Researcher: The target is bacterial large ribosomal subunit protein uL18: MGKRTPRELRLRRHNRIRKRVFGTPERPRLNVFRSHVHIYAQVIDDTVGHTLVAASTNEKGWSGSPELTKTQEAALVGKLIAERALQAGITKVVFDRGGYKYHGRVKALAEAAREAGLNF

The starting binder is a nanobody, numbered sequentially along its chain: EVQLVESGGGLVQPGGSLTLSCAASGFTVSNHMVAWYRQAPGKKRELVAGIFSDGFKLYDDSVKGRFTISRDNAKNSVYLQMNSLRAEDTAVYYCARIDTESGRFKADVWGQGTLVTVSS

The two are predicted to dock like this:
Amino acid sequence: MGKRTPRELRLRRHNRIRKRVFGTPERPRLNVFRSHVHIYAQVIDDTVGHTLVAASTNEKGWSGSPELTKTQEAALVGKLIAERALQAGITKVVFDRGGYKYHGRVKALAEAAREAGLNF
Amino acid sequence: EVQLVESGGGLVQPGGSLTLSCAASGFTVSNHMVAWYRQAPGKKRELVAGIFSDGFKLYDDSVKGRFTISRDNAKNSVYLQMNSLRAEDTAVYYCARIDTESGRFKADVWGQGTLVTVSS
């Protein structure tokens, strides 16, 4: 609402949707989010708004190992999300880097997911 | 008794190459994640490269493109091919078996280490 007209707000919502990568059942969206401490990956079917598989450094059973860097943990999340996707019959995704630059933890996650067999 | 024995360390000039070997006994290397760590004087031990039971490989960014981890199941051994060595690669290198079952990614068996010195 704020300073913008209702028409301008509707247009901004449509533009955001068109600018976002969109996941389908045949090629779901691999989304990445990182916090200061954790990195998260989801494979999403945007036609129904459902997360098909997920992996993160914040899930139960994930240990914080002092010998691993954040980039190495991101690579492990990438391997794990790819394994889970493949087990669910998902071989192709469209990558959504979540507005982050393609380097560091985001790059490590994506490269590990590709190496583990996910096509994108 | 579960054991890992490293060999192949030595003195090498910058830009040179070495191959480290890790011979395992008491378990089958292809059923576990096995990794190489290194520790330079006064520094924390860090993961350099790892190979999972399914053959997936993980590398630290500082060695990517220069080091290659591999496994020979017939010899129950893991290798680290180190090329384009730099002074900062000087460290004691350790082979370790990594427990991945609970998602902890912690070493549960360590070798005694082999020293690599990169110096003119």

Where does it sit?

Modeller: On a loop spanning target Glu59 to Thr69, the following helix with Gln72, Leu76, Lys79 and Leu80, and a helical patch at Ala112, Glu115 and Ala116. All structures and outcomes here are computed predictions, with no binding measurements behind them.

Researcher: Is the L58T candidate predicted to bind worse than the start?

Modeller: Yes, far worse. Binder Leu58, in CDR2, only grazes target Gln72, Ala75 and Leu76, yet with threonine the binder has no reliable placement. Such light contacts don't explain so large a loss.

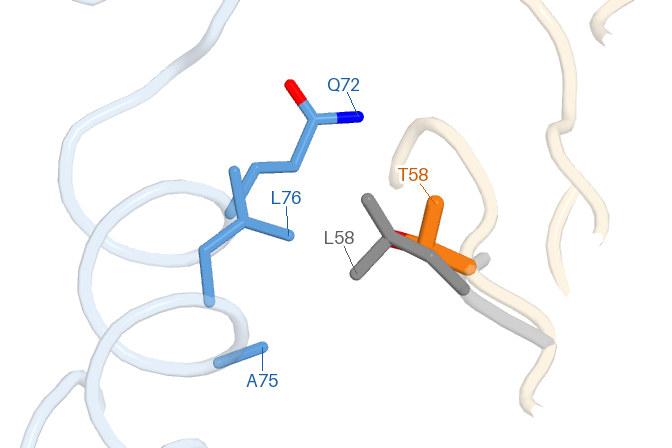
L58T beside target Gln72, Ala75 and Leu76, with the old side chain gray, the new one orange and target residues blue. The close-ups each come from a single predicted structure, whose polar contacts are dashed; a bond that most other predictions lack is treated as absent in the text.

Researcher: How do R104L and F105H together change predicted affinity?

Modeller: They probably lower it sharply. In CDR3, Arg104 makes a backbone hydrogen bond with target Ser63, and binder Phe105 rests against target Leu68 and Leu76. Polar histidine may suit those leucines poorly, but no clear complex emerges, and either change could be responsible.

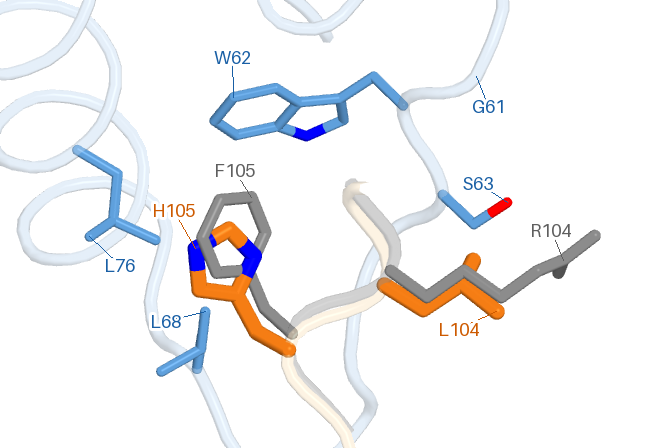
R104L and F105H near target Ser63, Leu68 and Leu76.

Researcher: Which way does modelled affinity move with F52V and D54S?

Modeller: Steeply downward. Binder Phe52 lies against target Leu76 and Lys79, while binder Asp54 forms a salt bridge with that lysine, close to the like-charged target Glu83. Losing both ring and charge leaves the placement uncertain.

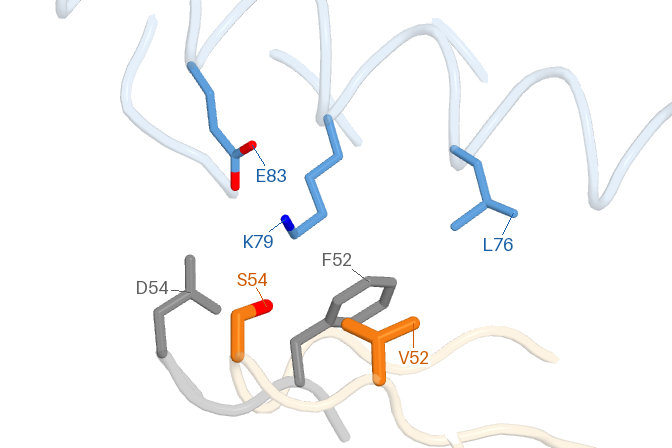
F52V and D54S near target Leu76, Lys79 and Glu83.

Researcher: Estimate whether F105I improves, impairs or maintains binding.

Modeller: It is predicted to impair it. Isoleucine is still hydrophobic, but its branched shape may not cover target Leu68 and Leu76 as the ring does. Its own contacts are unresolved.

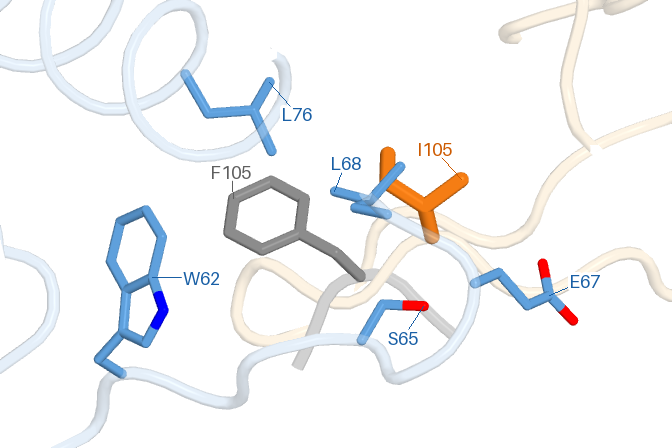
F105I among target Trp62, Leu68 and Leu76.

Researcher: Is R104M expected to bind worse than the current lead, still the starting design?

Modeller: Yes, far worse, with no dependable pose. Arginine's backbone hydrogen bond with target Ser63 doesn't explain that by itself. Perhaps this position needs a polar side chain.

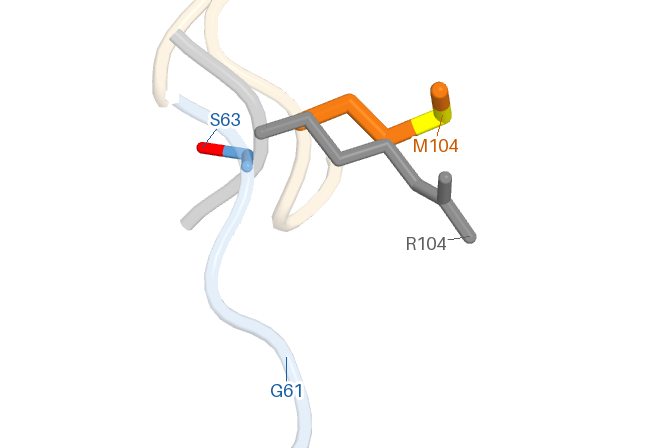
R104M beside target Gly61 and Ser63.

Researcher: What do F56L and F105T do to predicted affinity?

Modeller: They probably lower it greatly. Binder Phe56 contacts target Lys79, Ala112, Glu115 and Ala116, while binder Phe105 covers target Leu68 and Leu76. Both rings give way to smaller groups and no convincing complex remains, so their shares can't be separated.

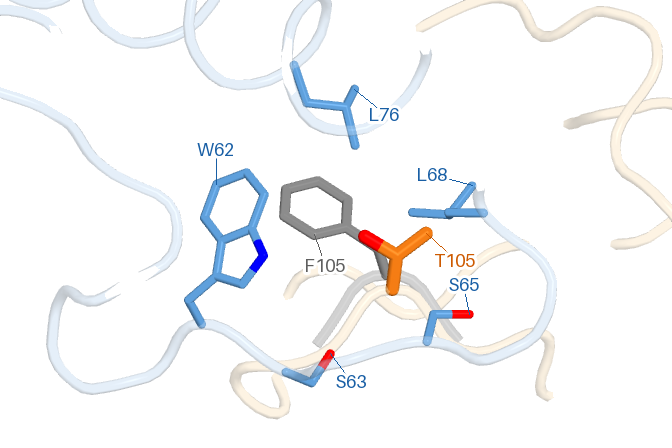
F105T near target Trp62, Leu68 and Leu76, with the candidate laid onto the earlier design's pose.

Researcher: Where does modelled affinity go with R104N?

Modeller: It stays about level, so the lead stands. Asparagine hydrogen-bonds to target Ser63, the partner of arginine's backbone bond. That suggests a positive charge is dispensable here.

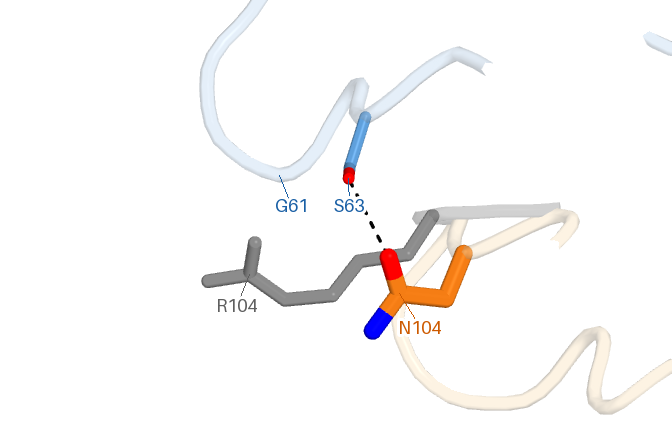
R104N beside target Gly61 and Ser63.

Researcher: Would F105L improve, impair or maintain binding?

Modeller: The prediction is a severe impairment. Phenylalanine's packing against target Leu68 and Leu76 gives way to an uncertain pose. Taken with isoleucine, this suggests the patch needs a broad, flat ring as well as hydrophobicity.

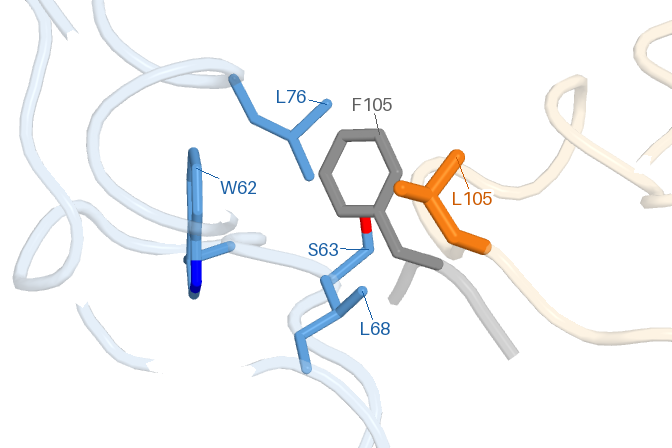
F105L among target Trp62, Leu68 and Leu76.

Researcher: Is G103F predicted to bind worse than the current lead?

Modeller: No, better, and it becomes the lead. Binder Gly103 offers backbone hydrogen bonds to target Ser63. Phenylalanine bonds to the backbone of target Gly64 instead and settles against Trp62 and Leu80, plausibly burying nonpolar surface that glycine cannot reach.

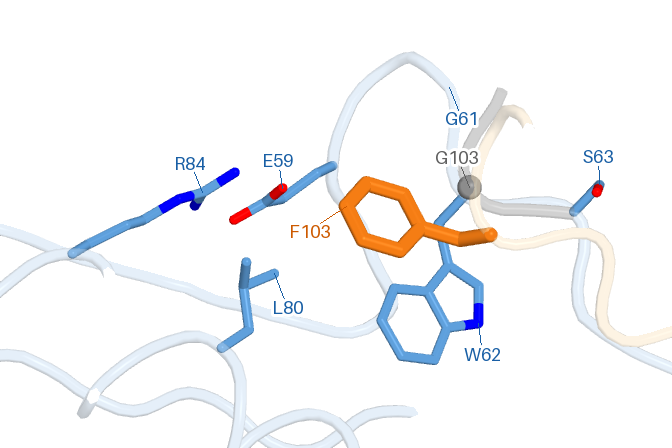
G103F near target Trp62, Ser63 and Leu80.

Researcher: How does R104S change that lead's predicted affinity?

Modeller: It probably leaves it unchanged, and isn't kept. Binder Arg104 now only brushes target Ser63, Gly64 and Ser65. Serine makes backbone hydrogen bonds with Ser63 and Ser65, and binder Leu58 gains packing against target Leu76, without evident net benefit.

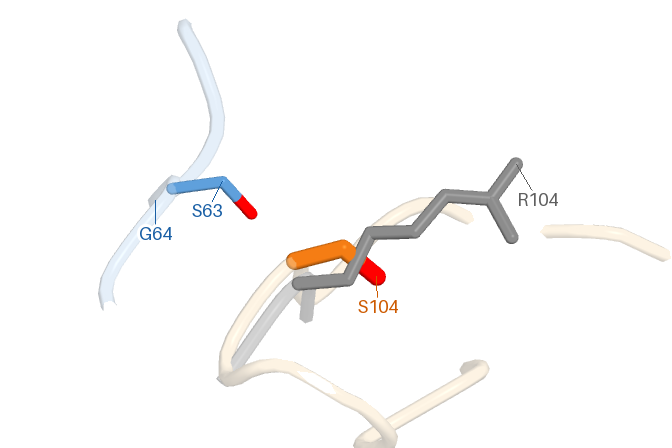
R104S beside target Ser63 and Gly64.

Researcher: Which direction does modelled affinity take with F52L and F56W?

Modeller: Neither; it stays put, as does the lead. Binder Leu52 keeps target Lys79 but loses Leu76. Binder Trp56 picks up target Ala75 and Leu76, retaining Lys79 and Ala112 while leaving Glu115 and Ala116, so the larger ring may compensate for its smaller neighbour. Elsewhere, binder Tyr37 gains a hydrogen bond to target Glu67, while backbone bonds to target Gln72 and Gly64 disappear.

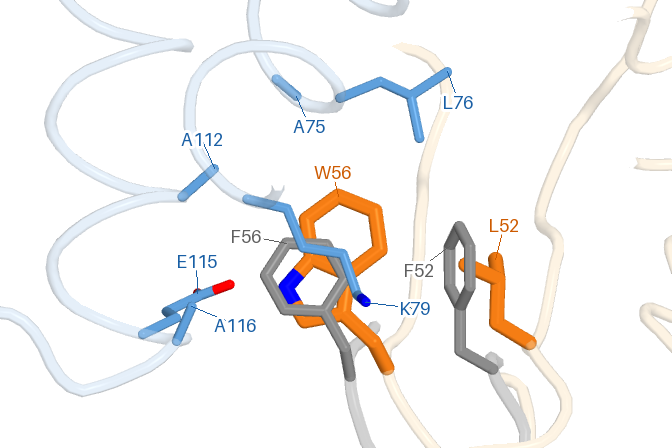
F52L and F56W near target Ala75, Leu76, Lys79 and Ala112.

Researcher: Estimate the effect of F52D on binding.

Modeller: It is expected to impair it heavily, with no trustworthy pose. Aspartate might seem a partner for target Lys79, but the original ring probably uses that lysine's hydrocarbon stem, along with target Leu76. A short, charged group is costly to bury on such a surface.

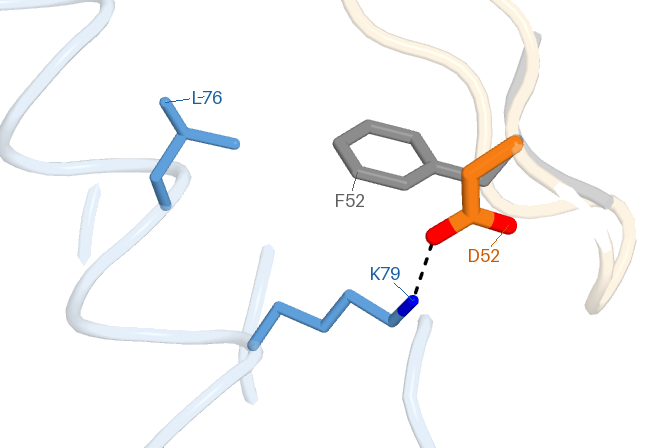
F52D beside target Leu76 and Lys79.

Researcher: Is F103Y predicted to bind worse than the current lead?

Modeller: No, they're comparable, and phenylalanine stays. Tyrosine keeps the packing against target Trp62 and Leu80, so its hydroxyl appears to add little. The backbone bond to target Gly64 is lost, as is one from binder Phe105 to target Ser65.

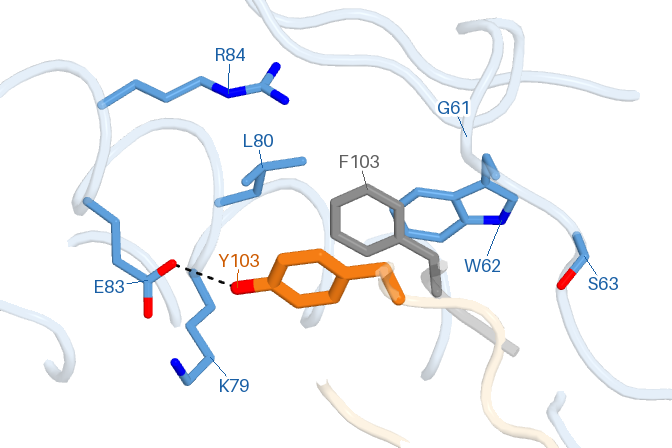
F103Y near target Trp62, Leu80 and Glu83.

Researcher: How does F56I affect computed affinity?

Modeller: It probably lowers it drastically, and the binder can't be placed with confidence. Isoleucine may lack the reach to span target Lys79 and the Ala112, Glu115 and Ala116 patch as phenylalanine does.

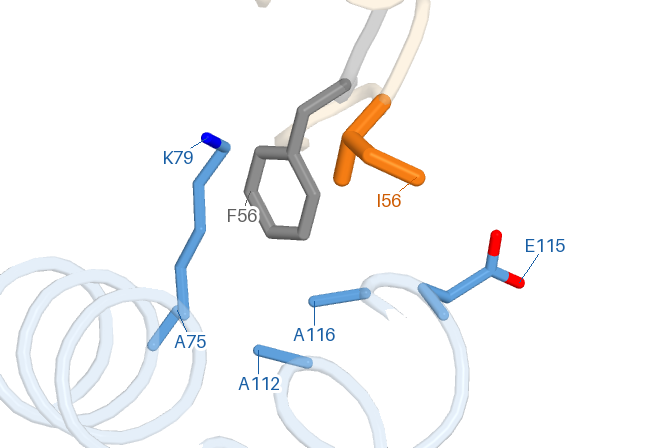
F56I among target Lys79, Ala112, Glu115 and Ala116.

Researcher: Which way does predicted affinity move with F56D?

Modeller: Far downward, again without a settled pose. Aspartate removes the ring from that same patch, and repulsion from target Glu115 could offset any attraction to Lys79.

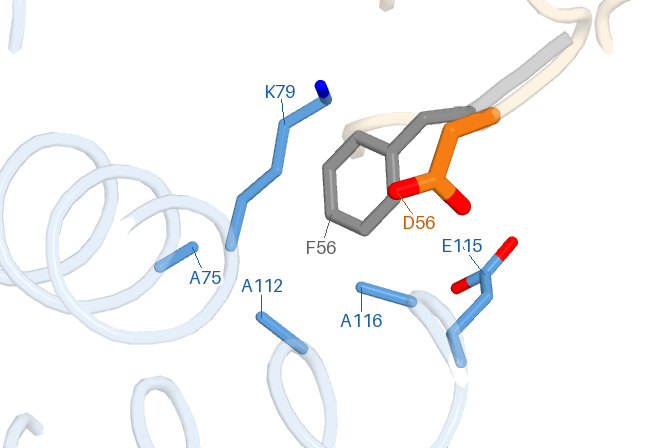
F56D near target Lys79, Ala112 and Glu115, with the candidate laid onto the earlier design's pose.

Researcher: Does F103L improve, impair or maintain binding?

Modeller: It is predicted to improve it, and is carried forward. Phenylalanine contacts target Trp62 and Leu80, whereas leucine sits against Gly61 and Trp62. Backbone bonds to target Gly64 and Ser65 go, but binder framework residue Leu47 gains a backbone bond with target Glu67 and packing against Leu68. Binder Leu58 also meets target Gln72. The smaller side chain may let the whole nanobody seat more closely.

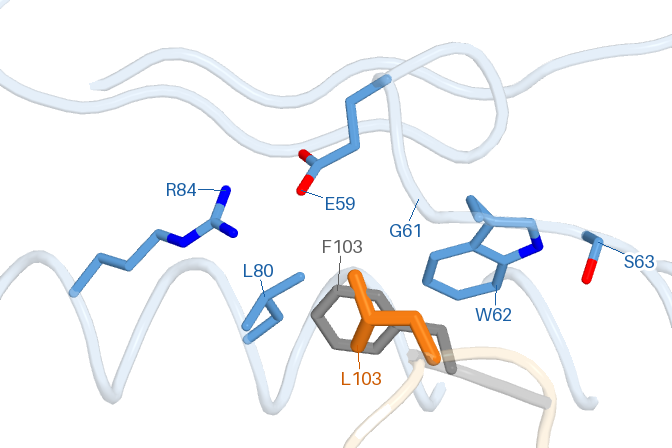
F103L near target Gly61, Trp62 and Leu80.

Researcher: Is the candidate with R104S and F105Y expected to bind worse than this lead?

Modeller: No, better, and both changes are kept. Where arginine skims the target loop, binder Ser104 bonds backbone to backbone with target Gly64. Binder Tyr105 preserves the ring's contacts with target Trp62, Leu68 and Leu76, and binder Leu103 gains backbone bonds to target Ser63 and Gly64. Closer pairing of the loops may explain the gain. R104S was neutral in an earlier lead, but tyrosine isn't tested alone, so the credit goes to the pair.

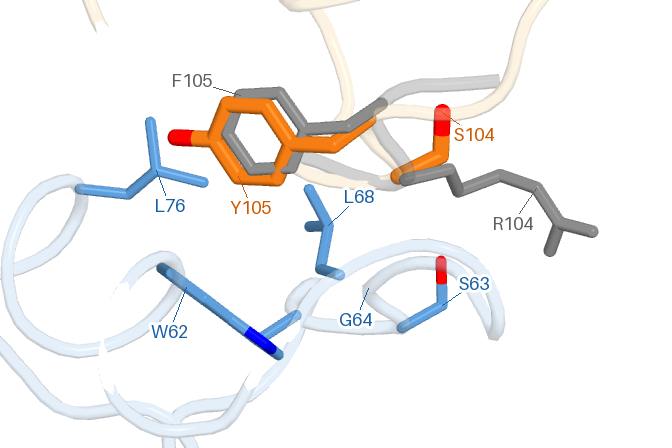
R104S and F105Y near target Trp62, Gly64, Leu68 and Leu76.

Researcher: How do L58T and Y59I change predicted affinity?

Modeller: They probably lower it a great deal. Binder Leu58 now presses against target Gln72 and Leu76, while binder Tyr59 just reaches that glutamine. Neither replacement holds a consistent contact. CDR3 also loses Leu103's bond to target Gly64 and Tyr105's packing against target Leu68, suggesting the disturbance spreads.

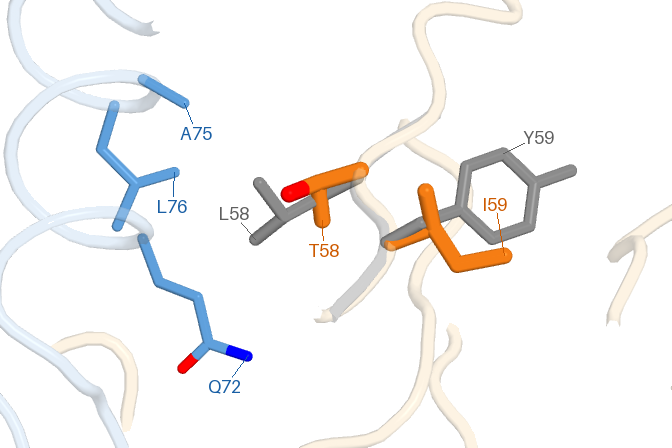
L58T and Y59I beside target Gln72, Ala75 and Leu76.

Researcher: Where does modelled affinity go with F52V and D54W?

Modeller: Sharply downward, with no reliable placement. Valine shrinks the group covering target Leu76 and Lys79, and tryptophan cannot replace the salt bridge to that lysine. Either loss could matter.

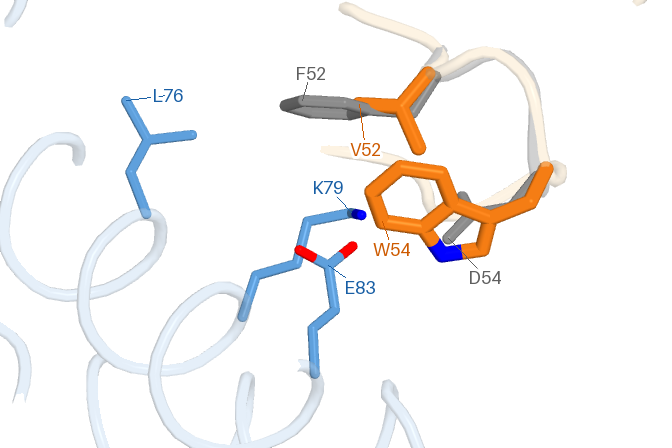
F52V and D54W near target Leu76, Lys79 and Glu83, with the candidate laid onto the earlier design's pose.

Researcher: Which design is best overall?

Modeller: The one carrying G103L, R104S and F105Y. It has a confidently modelled interface and is predicted to bind far better than the start: EVQLVESGGGLVQPGGSLTLSCAASGFTVSNHMVAWYRQAPGKKRELVAGIFSDGFKLYDDSVKGRFTISRDNAKNSVYLQMNSLRAEDTAVYYCARIDTESLSYKADVWGQGTLVTVSS

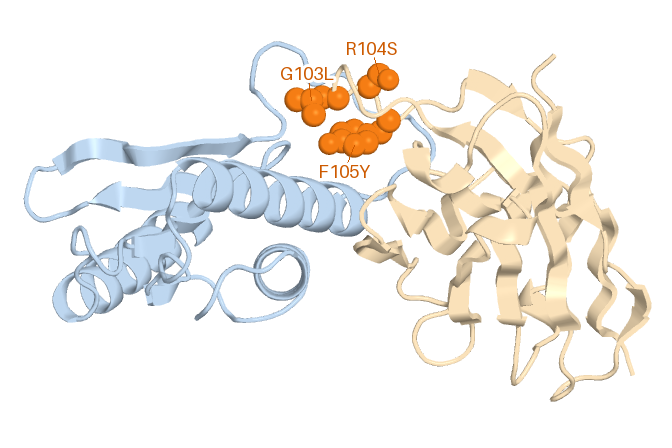
The whole final complex, with the target pale blue, the binder pale orange and side chains that differ from the start as orange spheres.

Researcher: What does this target want from a binder?

Modeller: The predictions favor hydrophobic packing around target Trp62, Leu76 and Lys79, with backbone pairing along the target loop. In the binder's CDR3, that means a hydrophobic residue at 103, preferably leucine, a polar one such as serine at 104, and phenylalanine or tyrosine at 105.

In CDR2, they favor a sizeable hydrophobic group at 52, an aromatic ring at 56 and leucine at 58. Binder Asp54 supplies a salt bridge, though its value is never isolated. Framework residues Tyr37, Arg45, Leu47 and Asp60 complete the interface against target Glu67, Leu68 and Gln72.

They disfavor aspartate at binder 52 or 56, isoleucine at 56, threonine at 58, methionine at 104, and trading the ring at 105 for an aliphatic side chain.